# Substitutions in a minibinder against Bacteroidota GrpE

The starting design was a 64-residue minibinder with two helices joined by a loop, set against a helical surface of GrpE from Bacteroidota.

Target sequence: MKDQDKEMELNEETIEIPVENENNPNDAEGQEDLAGAEFAVEEQLARLQRDYAELQDKYIRHIAEFDNFKRRTLKERLDLMNMAARDTIQALLPALDDFDRVKAAGELPNSPEPFGEGIKLVYHKLYHILAAQGLEPMESNGQPFDTEIHEAITEIPAPTEDLKGKIIDTLEKGYKLKDKMIRYAKVVVGK

Starting design: SSSMSKKDRKEIAKNNIRLLKQIIRALGKAFEEFDDDDDEAKKFIKKFLKVLFRQLKKKLEALE

This is the structural model for those sequences.
Amino acid sequence: MKDQDKEMELNEETIEIPVENENNPNDAEGQEDLAGAEFAVEEQLARLQRDYAELQDKYIRHIAEFDNFKRRTLKERLDLMNMAARDTIQALLPALDDFDRVKAAGELPNSPEPFGEGIKLVYHKLYHILAAQGLEPMESNGQPFDTEIHEAITEIPAPTEDLKGKIIDTLEKGYKLKDKMIRYAKVVVGK
Amino acid sequence: SSSMSKKDRKEIAKNNIRLLKQIIRALGKAFEEFDDDDDEAKKFIKKFLKVLFRQLKKKLEALE
């Protein structure tokens, strides 16, 4: 292996001109033939050097192109996978809002329609499946208002001084899917 | 987004169909814990199934 690497240097000693040395009395003709043969060998060497450089450059370009294609393809597939469930999950959000309202009403003290064990199981199972897809509900109440992730619908006088500039109530729950906002929370802010 | 190819839309629809089927199967398993007297839970599951089947039909149409 290492000896083949040295032979790739392709110096004059490596490229042997056919030797007519064996009983060769015509040195004058041999010198003229050697001059022609040396010129032909030099042309062959120059051509081989150009071909090697072109092949090496092509190889390097192909590696770079393949790496760029691989990186771009991976990113495109990740973006496609992140979007694959977005429209379906967005269509389910109004039904989840209804579920959340029923749960909140049933959990009030002395509710005439308490949130039963059967429907609680359905609620938890549904959110578990959606969480496995990357859905994350946002808890907004009590948080400072942030224009990057909340939409203020209205402002009301804060019940206490420590709630000024904070979210008093959430009218529409915000959601993230795989760390991307798919619905901003619609909130009431204390002033 | 609105610039996606027809092939990409079909791939997304196939993935969404898998998700919808997973949810339907899970709701069916949870539904087995309800007696006939659990009308409110059954009503809510029927409401969810209506939304799920509407979405399933929409995604199946995207494959044609």

The binder's first helix ran from target A84 past T88 and I129 to V122, and loop residue F34 rested on target G118 and V122. In the second helix, binder F48 sat among target L92, A95, L96 and L126, F44 lay against target D98 and F99, and K47 formed a salt bridge with target D98.

All structures and binding changes here were predicted by computation, not observed in experiments. Each design was made from and compared with the reference, meaning the best design up to that point.

## N15->M

Modelling N15->M suggested far better binding to the target. In the first helix, binder N15 had made no steady target contact, whereas methionine reached target M81 and A84. Its long, flexible side chain probably covered a nonpolar patch that the short, polar asparagine had left unused. This design became the reference.

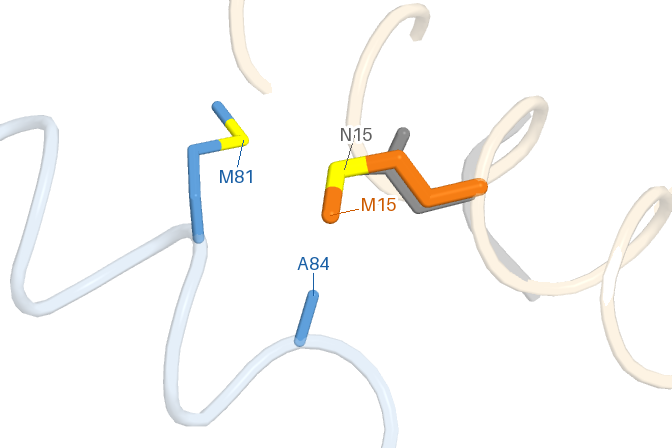
N15->M beside target M81 and A84, with the old side chain gray, the new one orange and target residues blue. Throughout, dashed lines are the polar contacts of just the one model drawn; the discussion ignores those that don't recur across predictions.

## F44->V

With F44->V, predicted affinity for the target improved. Valine kept this second-helix position's contacts with target D98 and F99 and added V102. Elsewhere, binder E40 gained a backbone hydrogen bond to target E113, F48 settled against target L92, and D39 came near the like-charged E113. Binder F34 and A41 lost contact with target G118 and I119, respectively. The smaller side chain may have let the helix seat differently. The substitution was carried forward.

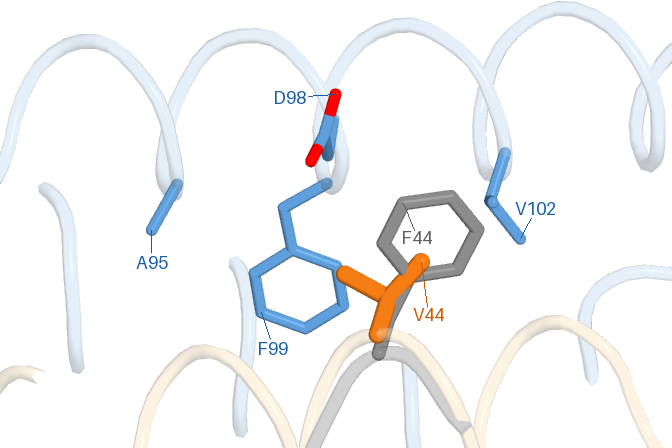
F44->V with target A95, D98, F99 and V102, the old binder laid onto the new pose.

## A41->Q

Under A41->Q, computed affinity did not appreciably move. Alanine, early in the second helix, had only grazed target V102. Glutamine lay against target V102, F115 and I119 and hydrogen-bonded to the backbone of E113 and P114. Binder L27 gained target F99, while E40 lost V102. The cost of partly burying a polar amide may have offset the added contacts. The reference kept A41.

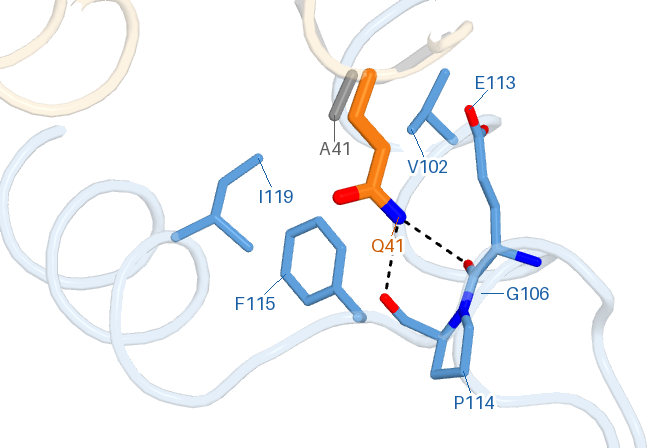
A41->Q among target V102, G106, E113, P114, F115 and I119.

## D38->K

Predicted binding after D38->K was essentially unchanged. This binder loop residue brushed target E113 as aspartate, and E113 and P114 as lysine, while binder A41 gained a backbone hydrogen bond to E113. A positive charge might suit a nearby glutamate, but no salt bridge formed. D38 stayed.

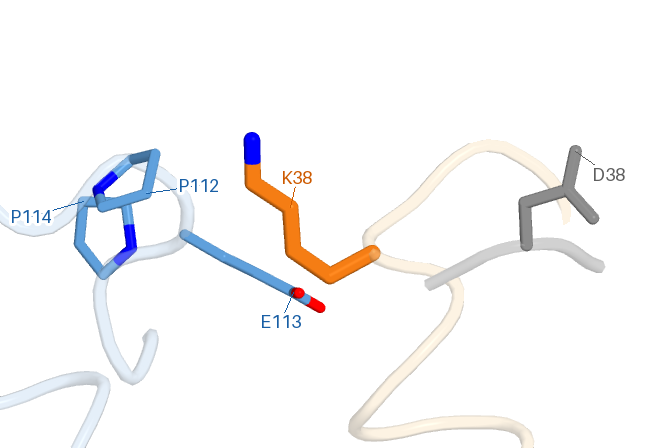
D38->K near target P112, E113 and P114, the old binder laid onto the new pose.

## N16->L

For the modelled complex, N16->L was an affinity-reducing change. Asparagine in the binder's first helix had hydrogen-bonded to target T88. Leucine, whose side chain cannot form such a bond, leaned on target A85 instead, and binder E11 lost contact with target M81. The new nonpolar contact apparently did not replace the polar pairing, so N16 was retained.

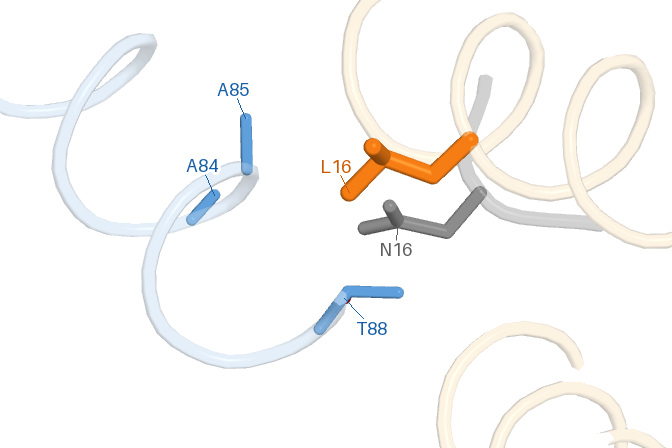
N16->L beside target A84, A85 and T88.

## M4->L

M4->L was predicted to make the binder bind worse. Both residues, in the binder's N-terminal loop, rested on target L80. Farther away, binder D39 and E40 lost their contacts with target E113, while L27, F34 and A41 gained contacts with target V122, G118 and I119, respectively. Unbranched methionine may have fitted L80 more easily, but the contacts offered no clear explanation. The reference kept M4.

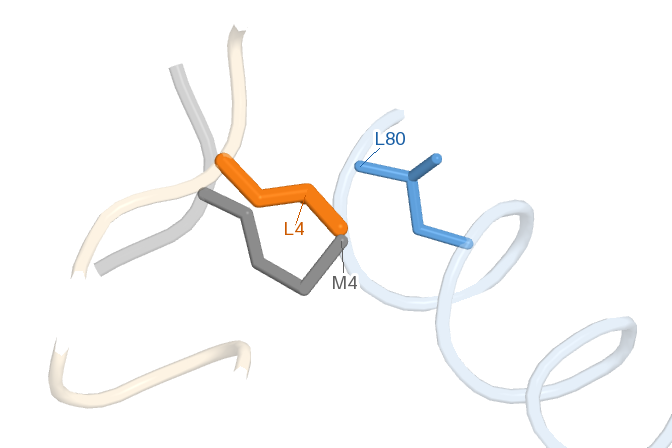
M4->L against target L80.

## A26->L

Modelling A26->L pointed to better binding. Alanine in the first helix had contacted only target K125, while leucine also reached V122 and L126. The larger side chain probably filled space between these hydrophobic residues and the nonpolar stem of the lysine. Binder F34 and A41 regained target G118 and I119, and E11 lost M81, although those shifts had also appeared in designs that fared worse. This design became the reference, carrying M15, V44 and L26.

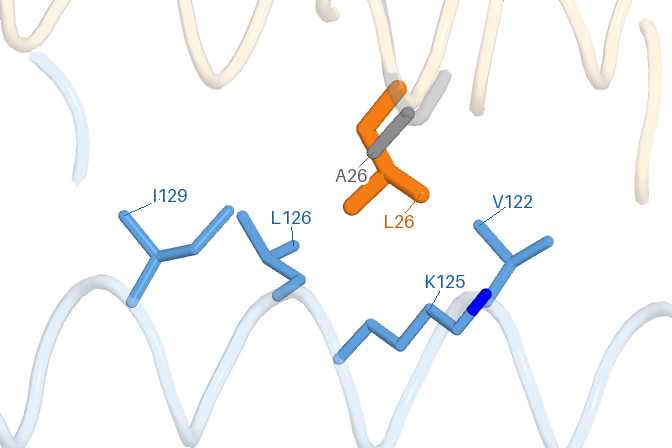
A26->L among target V122, K125, L126 and I129.

## K59->N

With K59->N, predicted affinity was maintained. Lysine, late in the second helix, had hydrogen-bonded to target T88, which the shorter asparagine scarcely reached. Binder L19 gained target I89, while F34 and A41 lost G118 and I119. This bond to T88 seemed more dispensable than the one from binder N16. K59 stayed in the reference.

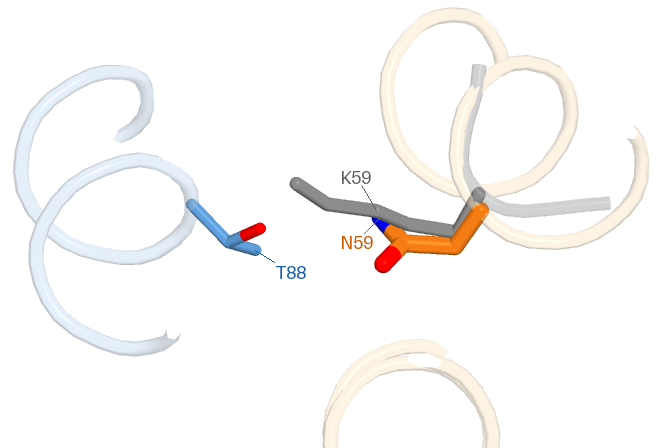
K59->N near target T88.

## F34->I

Under F34->I, computed affinity held about level. Phenylalanine in the binder's connecting loop had covered target G118 and I119, and isoleucine kept only I119. An aliphatic side chain was evidently enough here, but it offered no advantage and was not adopted.

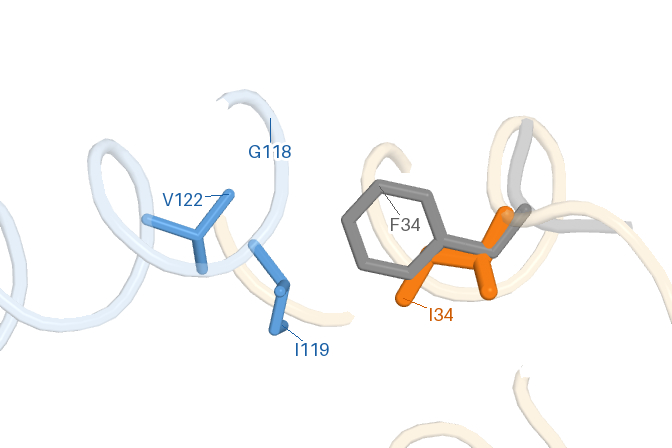
F34->I beside target G118, I119 and V122.

## S5->T

Modelled binding after S5->T was about the same. Neither residue, in the binder's N-terminal loop, made steady target contact, so the extra methyl group presumably had nothing to engage. S5 was kept.

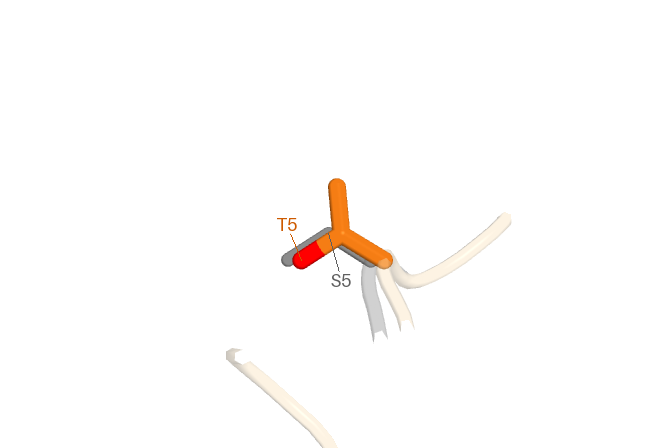
S5->T, with no target residue close enough to be drawn.

## D8->E

In the predicted complex, D8->E was an affinity-neutral change. Aspartate, early in the first helix, had formed a salt bridge with target R77. Glutamate preserved it and also lay along the arginine. Either acid appeared able to make the pairing, and D8 remained.

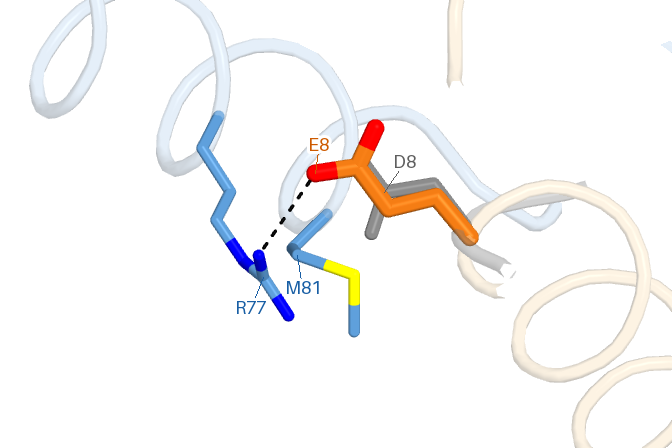
D8->E near target R77 and M81.

## E40->A

The binder was predicted to bind no differently with E40->A. Glutamate, near the start of the second helix, had pressed against target E113 despite their like charges. Alanine removed both that contact and the charge but kept the backbone hydrogen bond to E113. Lost packing and relieved repulsion may have cancelled, or both may have mattered little. The reference kept E40.

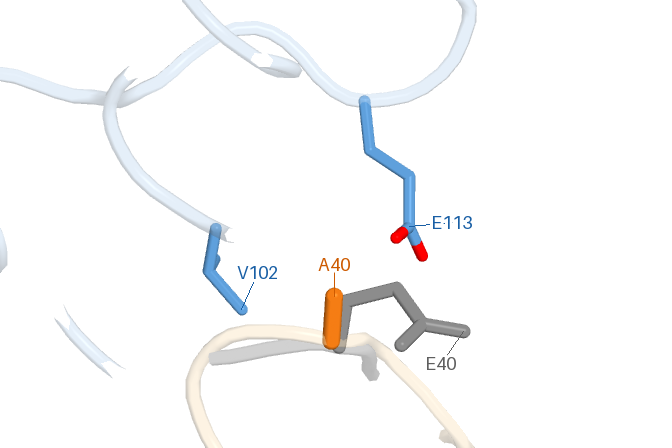
E40->A near target V102 and E113.

## S3->G

Modelling S3->G suggested unchanged binding. Neither serine nor glycine held a steady target contact from this position near the binder's N-terminus, so any added flexibility probably lay outside the interface. The substitution was not carried forward.

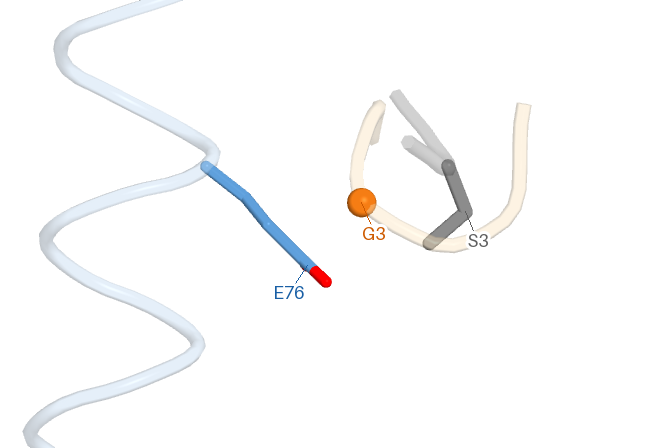
S3->G with target E76 nearby.

## E11->I

With E11->I, computed affinity stayed about the same. Glutamate in the first helix had formed a salt bridge with target R77, whereas isoleucine made no steady target contact. The bridge may have contributed little because binder D8 also paired with that arginine. E11 was retained.

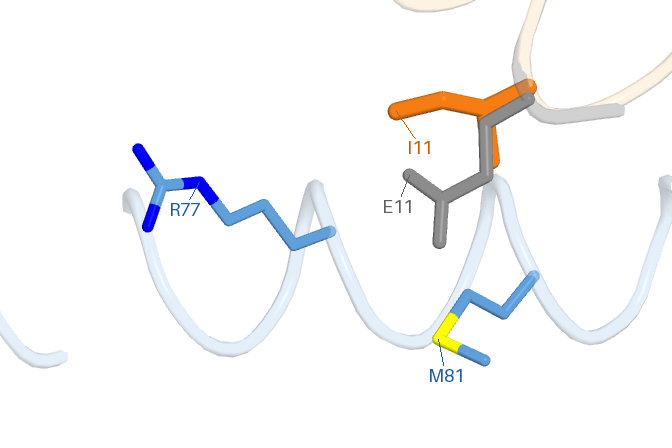
E11->I near target R77 and M81.

## E11->A

Under E11->A, predicted affinity barely moved. Alanine likewise gave up the salt bridge with target R77 and found no other partner. Since small and bulky nonpolar residues fared alike, this binder position seemed to contribute little. The reference again kept E11.

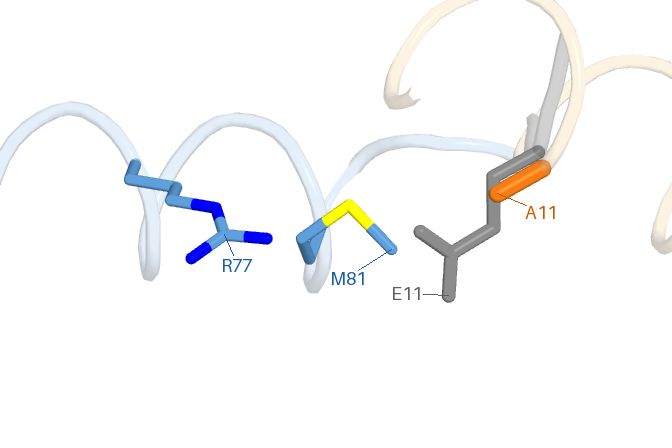
E11->A near target R77 and M81.

## Q22->R

Predicted binding after Q22->R was effectively unchanged. Both glutamine and arginine lay against target I129 from the binder's first helix. Their methylene stems probably served equally well, and the new charge found no partner. Q22 stayed.

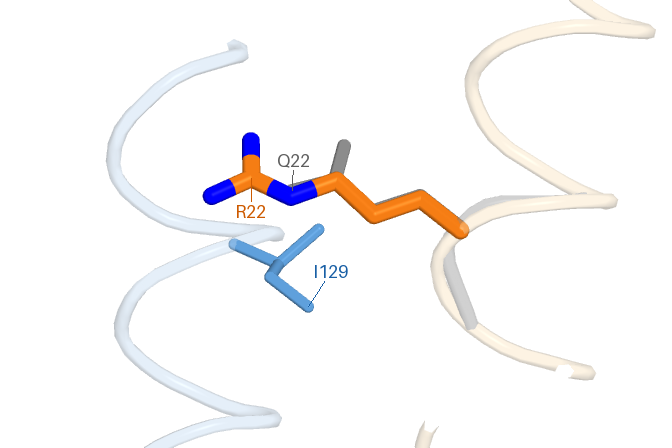
Q22->R against target I129.

## The final design

The best design overall was N15->M + A26->L + F44->V, predicted to bind far better than the start, with a confidently modelled interface.

Final design: SSSMSKKDRKEIAKMNIRLLKQIIRLLGKAFEEFDDDDDEAKKVIKKFLKVLFRQLKKKLEALE

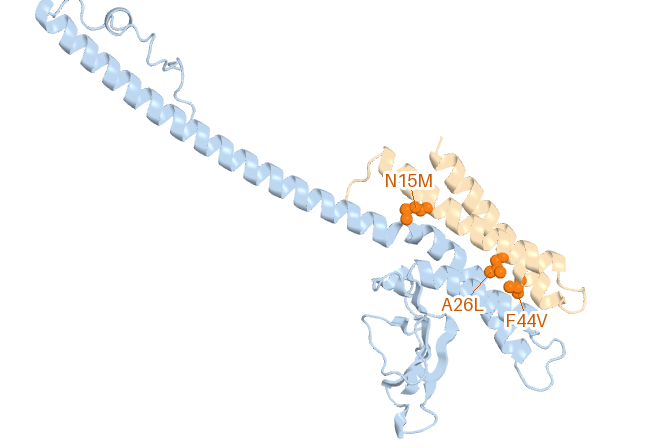
The final complex, with the target pale blue, the binder pale orange and side chains that differ from the start as orange spheres.

## What this target wants from a binder

The predictions favored nonpolar side chains sized to the target's helical surface. Binder position 26 did better with leucine reaching target V122 and L126, while position 44 did better with compact valine against F99 and V102. Methionine at binder position 15 gave the largest predicted gain, although its contacts with target M81 and A84 were not evident in the final model, which left the reason uncertain.

Binder F48, among target L92, A95, L96, F99 and L126, sat at the centre of the modelled interface. It was supported by binder I12, L20, I23, I45 and L52, and by the K47 salt bridge to target D98. None of these was varied, so their importance was inferred from the structure alone.

The predictions also favored keeping asparagine at binder position 16, hydrogen-bonded to target T88 and the A84 backbone, and methionine at position 4 against target L80. Leucine was the residue to avoid at both. Changing charges near target R77 and E113, or adding polar contacts from binder position 41, brought no predicted benefit.